# Side-chain replacements in a minibinder for an OmpR/PhoB-type domain

The target is an OmpR/PhoB-type domain-containing protein from Niveispirillum.

Target sequence: MSLSGTTSAASTSPQGSTGSSSPSALVRGDLHLRFDAGCVLWRGRAVPVTATELKMLHVLARTPGAAVGYRELYDLVHGPGFMAGKGKAGYRTNVRAFIKRIRRKFRDVDQGFDAIGNDPGTGYLWRV

Starting binder sequence: QSEEERERERREYALDILDALEGYTYRQLHIVKQAGGGNEEAIAQLREILRQIKELERELEAMQ

Structure prediction before any mutation:
């Protein structure tokens, strides 16, 4: 516990004690991720995402221009070590479908949304 | 690796390419719409290209 958390004694603040510490937001150009609220803004408009979709956006947006592999993205959805039932090809199809759903949600508020690119053979990236 | 495995890898790569083209097509559609000026024919052509990309994706996925 902060227990060591000795200093938390000063926090008569109203917020809960376990809302620790991660940065509560990431901003990348038109993308705003609010981790504590679980919400996403694109060009000022709300994009309704699930918790898993928010995680995927974070992984992509934290390293703009760098591809995140299909396996890493799959593990975010299903947990590390989970194997797709159809072997190697199954997880790429699954990730592709997940990314298409995220893109559709963004395109509902911005038809031209194209910030999530595919790097064929590798995975997905947040375009710079 | 077997010829079947190589064929599967080629299909997966083609699906990745089609996914990238889909994204590009959506961006071009947006650019043309924002330019204004009665670009209805270009918009219709881009929508048809998008439809064809999605159909090819379905066809390649069905070959599984």
């Amino acid at each position: 516990m902060s227990l060591s958390g000795t200093t938390s004694a000063a926090s008569t603040s109203p917020q809960g004690s376990t809302g620790s510490s991660s940065p509560s937001a990431l901003v990348r150009g038109d993308l705003h991720l609010r981790f504590d609220a679980g919400c996403v803004l694109w060009r000022g408009r709300a994009v309704p995402v699930t918790a898993t979709e928010l995680k995927m956006l974070h992984v992509l947006a934290r390293t703009p221009g760098a591809a995140v592999g299909y396996r890493e993205l799959y593990d975010l959805v299903h947990g590390p070590g989970f194997m797709a039932g159809k072997g190697k090809a199954g997880y790429r199809t699954n990730v592709r479908a997940f990314i298409k759903r995220i893109r559709r949600k963004f395109r509902d508020v911005d038809q031209g949304f194209d910030a999530i690119g595919n790097d064929p053979g590798t995975g997905y990236l947040w375009r710079v | 690796q077997s010829e079947e495995e190589r064929e599967r890898e080629r299909r997966e790569y083609a699906l990745d390419i089609l996914d990238a083209l889909e994204g590009y097509t959506y961006r071009q559609l947006h650019i043309v719409k924002q330019a204004g000026g009665g670009n209805e024919e270009a918009i219709a052509q881009l929508r048809e290209i998008l439809r064809q990309i999605k159909e090819l994706e379905r066809e390649l996925e069905a070959m599984q």

All structures and binding effects here are computed predictions, and none is an experimental measurement.

## E12→S, D16→S and E57→D

Together these replacements are predicted to be harmful. In the binder's first helix, E12 forms a salt bridge with target R96, while D16 pairs with target R92 and R96 and hydrogen-bonds to Y70 and the G121 backbone. The serines only rest against target A89 and P120. On the second helix, D57 keeps the bridge to target K100 and, along with binder E61, picks up R96, apparently without compensating. The starting design remains the template, the best design so far.

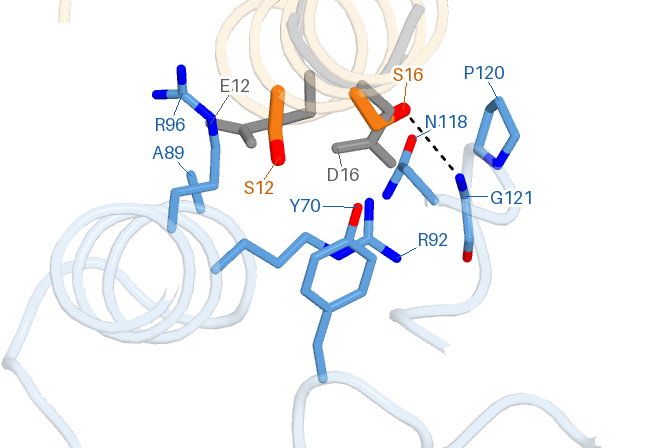
D16→S and E12→S, with old side chains gray, new ones orange and target residues, including Y70, R92 and R96, blue. These views use one predicted model apiece and draw its polar contacts as dashes; a bond that most other predictions lack is treated as absent in the text.

## A44→R

Computed binding goes down. Neither residue at this second-helix position makes lasting contact with the target, so the contacts do not explain the loss. The template keeps A44.

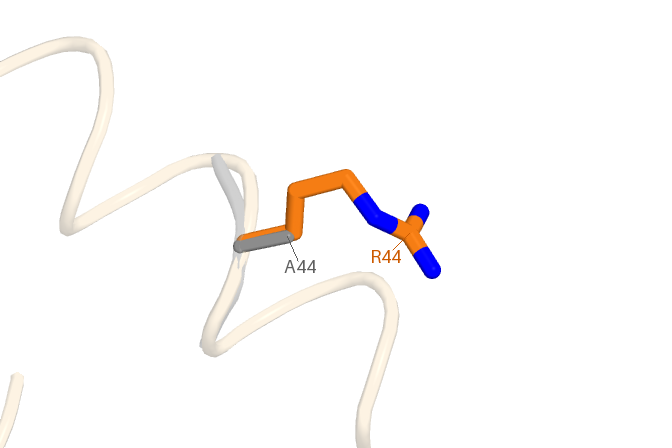
A44→R, with the old binder overlaid on the new pose and no target residue close enough to draw.

## R8→E, E12→Q and N39→G

This mutant is predicted to be harmless but no improvement, and it is not kept. Binder Q12 trades the salt bridge for hydrogen bonds to target T93 and R96, which suggests that a long polar side chain can stand in for glutamate. E8 lies against target A89 as R8 did, and loop position 39 stays clear of the target.

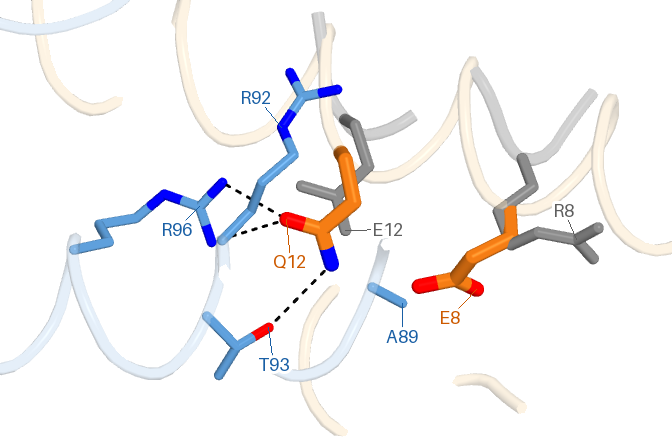
E12→Q and R8→E beside target A89, R92, T93 and R96.

## E12→A

The mutant is less likely to bind, by the model. Alanine only grazes target A89, R92 and R96, where glutamate lay along R92 and paired with R96. The position appears to need reach and a polar tip, and E12 stays.

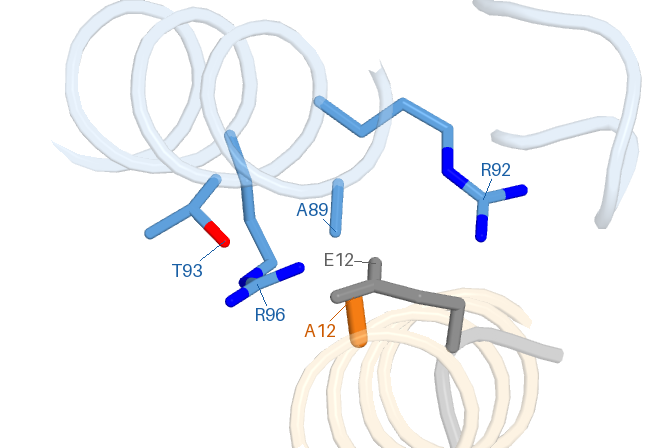
E12→A near target A89, R92, T93 and R96.

## R8→V, E12→R and R27→Q

The result is a large predicted loss, and the model cannot place the mutant reliably. In the template, binder R8 touches target A89 and R27 touches target D114. R12 would bring a positive charge toward target R92 and R96, a plausible cause, though the replacements are not separated here. None is carried forward.

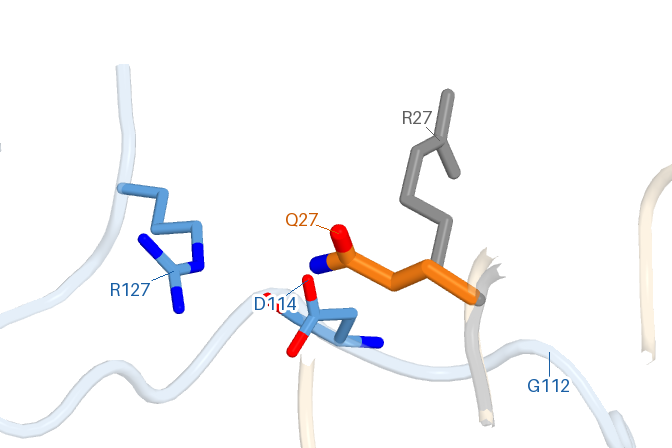
R27→Q near target G112, D114 and R127, with the mutant overlaid on the template's pose.

## Y13→V

This mutant is expected to be a weaker binder. The binder's tyrosine covers P120 and G121 in a target loop, which valine seems too short to reach. Binder D16 also stops leaning on target Y70, although E12 gains contact with target A89. Y13 stays.

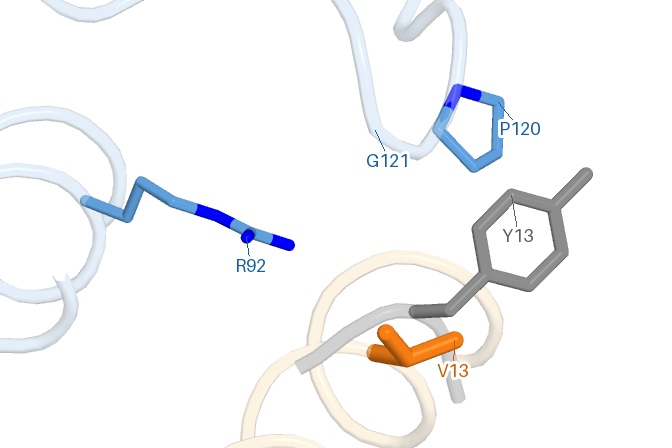
Y13→V beside target R92, P120 and G121.

## E57→L

Computed binding falls, and no dependable bound structure emerges. Leucine cannot form the salt bridge that binder E57 makes with target K100, which may account for the drop. The template is unchanged.

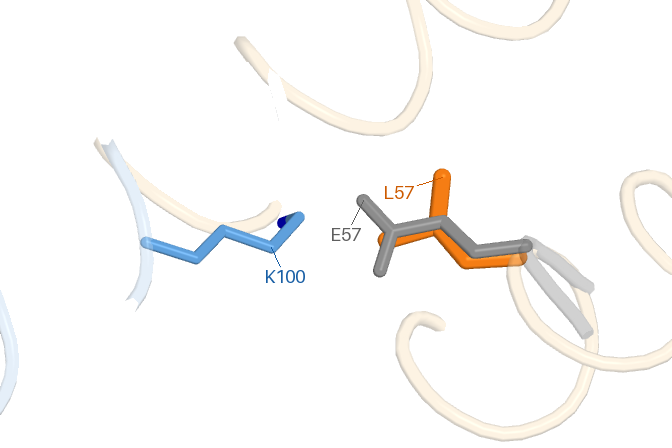
E57→L near target K100, with the mutant superposed on the template's pose.

## E9→R, D16→P and E22→L

The combination is predicted to be very harmful and leaves the binding position uncertain. Proline would remove binder D16's polar network and could distort the first helix. Leucine gives up E22's salt bridge to target K100, and R9 adds positive charge near target R92. Any of these could contribute, and all are dropped.

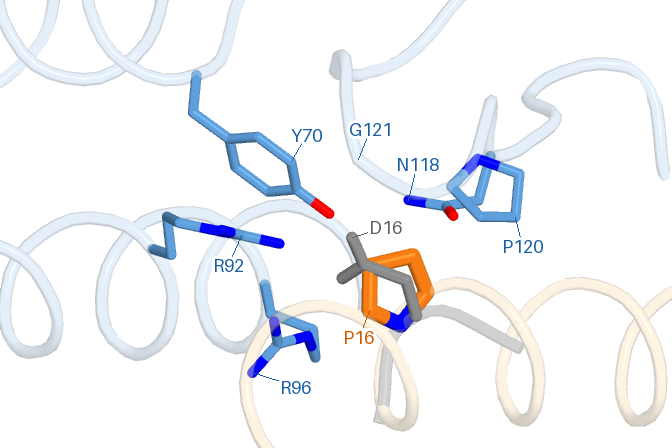
D16→P among target Y70, R92, R96, N118, P120 and G121, with the mutant overlaid on the template's pose.

## D19→Q

This replacement gives a large predicted gain. In the middle of the first helix, binder D19 forms salt bridges with target K100 and R103 and hydrogen-bonds to Y124. Glutamine gives up the bridges but keeps the Y124 bond, lies against target R96, and adds hydrogen bonds to the R96 backbone and N118. A longer side chain that both donates and accepts hydrogen bonds seems to suit this site better than a short acid.

Binder A20 now meets target N118 and binder H30 meets target Q111, while the bridge from binder E57 to target K100 disappears. The mutant becomes the template.

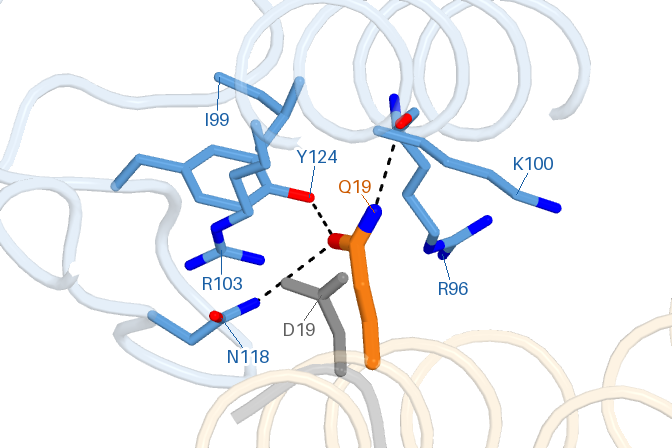
D19→Q among target R96, I99, K100, R103, N118 and Y124.

## A20→Q

Computed binding drops sharply, with no trustworthy placement on the target. Binder A20 sits directly against target N118, probably leaving too little room for glutamine. The template retains alanine.

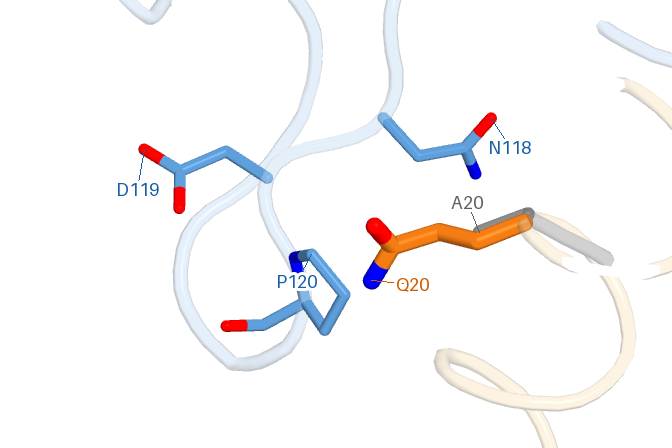
A20→Q near target N118, D119 and P120, with the mutant superposed on the template's pose.

## Q19→R

The mutant is expected to be a much weaker binder, and its pose is unreliable. Arginine is unlikely to reproduce Q19's hydrogen bonds, and it brings bulk and positive charge among target R96, K100 and R103. Q19 stays.

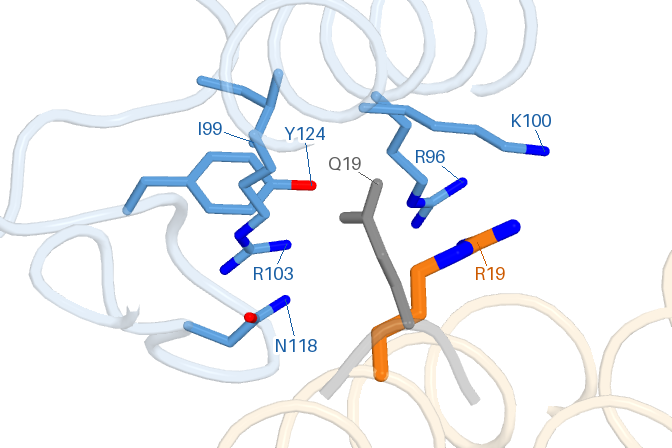
Q19→R with target R96, K100, R103, N118 and Y124.

## A20→V

This is a predicted loss. Valine still touches target N118, but binder D16 loses its bridge to target R92 and binder Q19 its bond to the target R96 backbone. As with glutamine, extra bulk seems to be the problem, here perhaps nudging the helix out of place. A20 is kept.

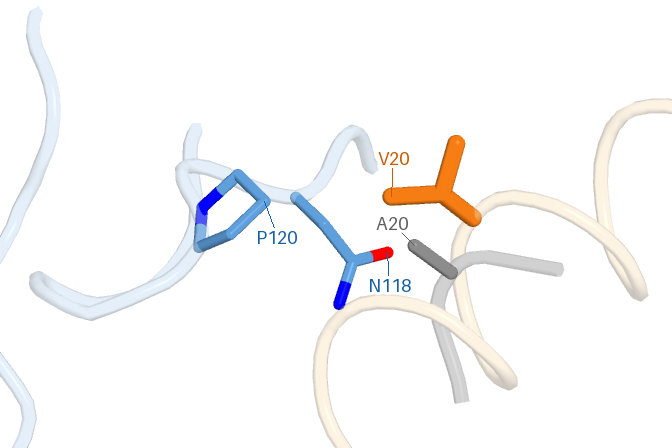
A20→V beside target N118 and P120.

## E12→Y, D16→N and Y26→E

The model finds this mutant far less likely to bind and cannot settle on a complex. It removes the binder acids that pair with target R92 and R96, along with the ring that rests on target R107. The lost charge pairing is a likely contributor, but no single replacement can be blamed. The template stands.

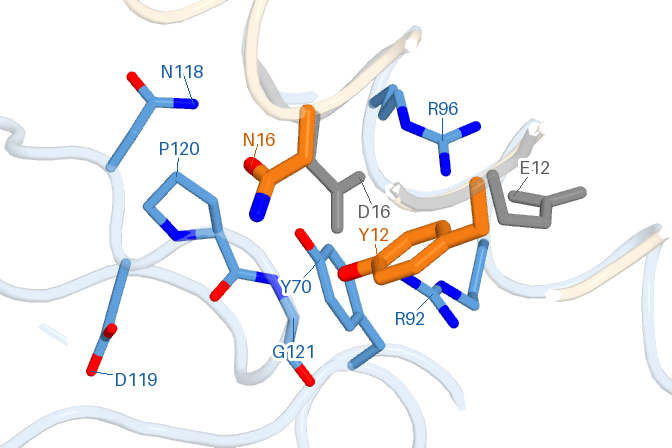
D16→N and E12→Y near target Y70, R92, R96 and P120, with the mutant overlaid on the template's pose.

## Q64→E

The replacement is predicted to be harmful. The binder's last residue only brushes the target, at T93 as glutamine and at A89 and T93 as glutamate. Meanwhile binder R8 shifts from target A89 to the like-charged K88, which may be the real cost. Q64 stays.

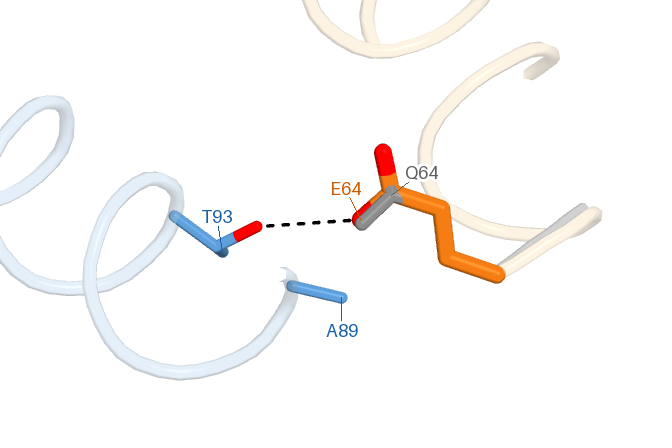
Q64→E near target A89 and T93.

## E41→G

Computed binding goes up. Position 41, early in the second helix, has no persistent contact with the target before or after, so the contacts offer no explanation. G41 joins the template.

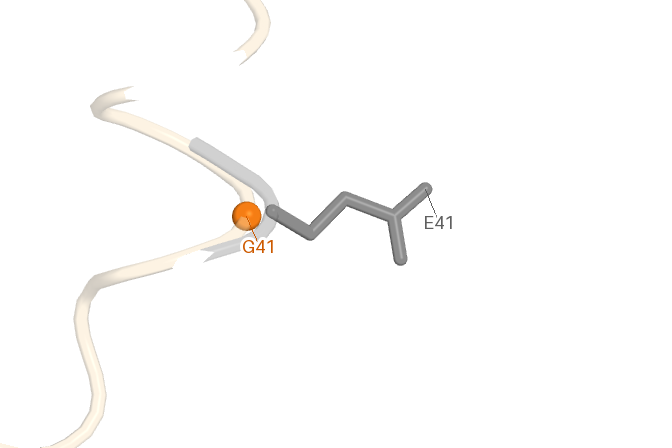
E41→G, with no target residue near enough to draw.

## R8→S, G23→Q and R27→Q

Together these are predicted to be helpful, and all enter the template. Binder G23 hardly reaches the target, whereas Q23 lies against target R103 and hydrogen-bonds to R103, D114 and the F113 backbone. Binder Q27 gives up R27's salt bridge to target D114 but stays beside it and bonds to the backbone of target G112 and F113. S8 lets go of target A89.

The amides appear well suited to this loop's exposed backbone, although the gain belongs to the set. R27→Q also appeared in an earlier mutant with a large predicted loss, a reminder that a combined result says little about each part.

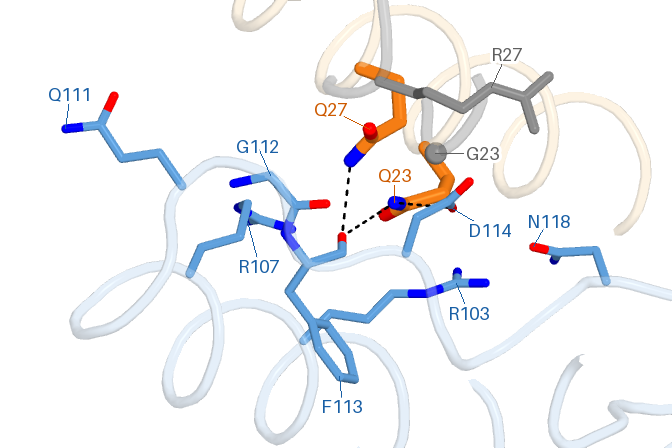
G23→Q and R27→Q beside target R103, G112, F113 and D114.

## Q64→E

On the updated template, this replacement leaves computed binding about level. Binder Q64 now hydrogen-bonds to target T93, while E64 only skims target A89, and binder Q27 loses its bonds to the target backbone. The contacts do not explain why these losses cost so little, though the absence of binder R8 may be why the outcome differs from before. The template keeps Q64.

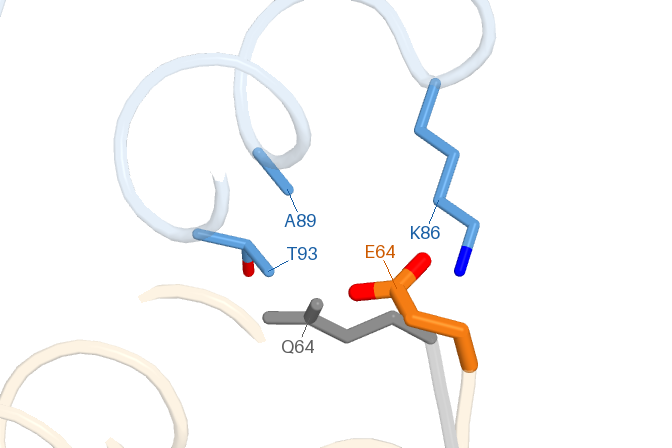
Q64→E near target K86, A89 and T93.

## Y13→A, L15→F and E61→Y

This mutant is expected to be a weaker binder and is not kept. Binder F15 rests on target R96 as leucine did, and Y61 gains contact with target T93. However, A13 and binder I17 no longer reach the target's P120 loop, and binder Q19 and Q23 lose hydrogen bonds to target N118 and F113, respectively. The result agrees with Y13→V, though the other replacements may contribute.

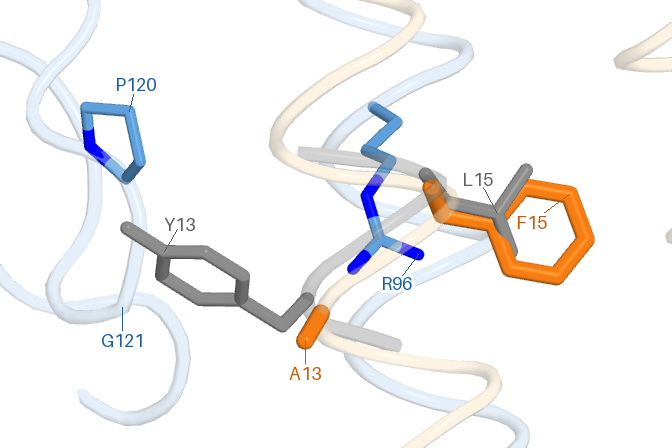
Y13→A and L15→F beside target R96, P120 and G121.

## What this target wants from a binder

The best design carries R8→S, D19→Q, G23→Q, R27→Q and E41→G. It is predicted to bind far better than the start, with a confidently modelled interface.

Final binder sequence: QSEEERESERREYALDILQALEQYTYQQLHIVKQAGGGNEGAIAQLREILRQIKELERELEAMQ

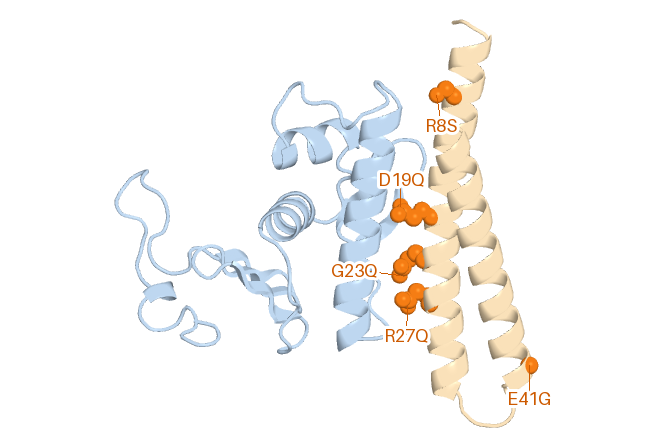
The final complex, with the target pale blue, the binder pale orange and side chains that differ from the start as orange spheres.

The predictions favor an interface carried by the binder's first helix. At one end, acidic E9, E12 and D16 meet target R92 and R96, with D16 also bonding to target Y70 and G121; glutamine at 12 appears tolerable. Binder Y13 and I17 cover target P120, and L15 lies against target R96.

In the middle, the clearest preference is for glutamine at binder position 19, bonding to target N118, Y124 and the R96 backbone, next to a small alanine at 20. Farther along, binder Q23 and Q27, favored as a set with S8, bond to the target loop from G112 to D114. Binder Y26 meets target R107, and H30 meets target Q111 and G112.

The predictions argue against short side chains at binder positions 12 and 13, arginine at 19 and added bulk at 20, and every mutant that replaces D16 fares worse. On the second helix they favor G41 and disfavor R44, for reasons the contacts do not reveal, and L57 is disfavored on the starting design.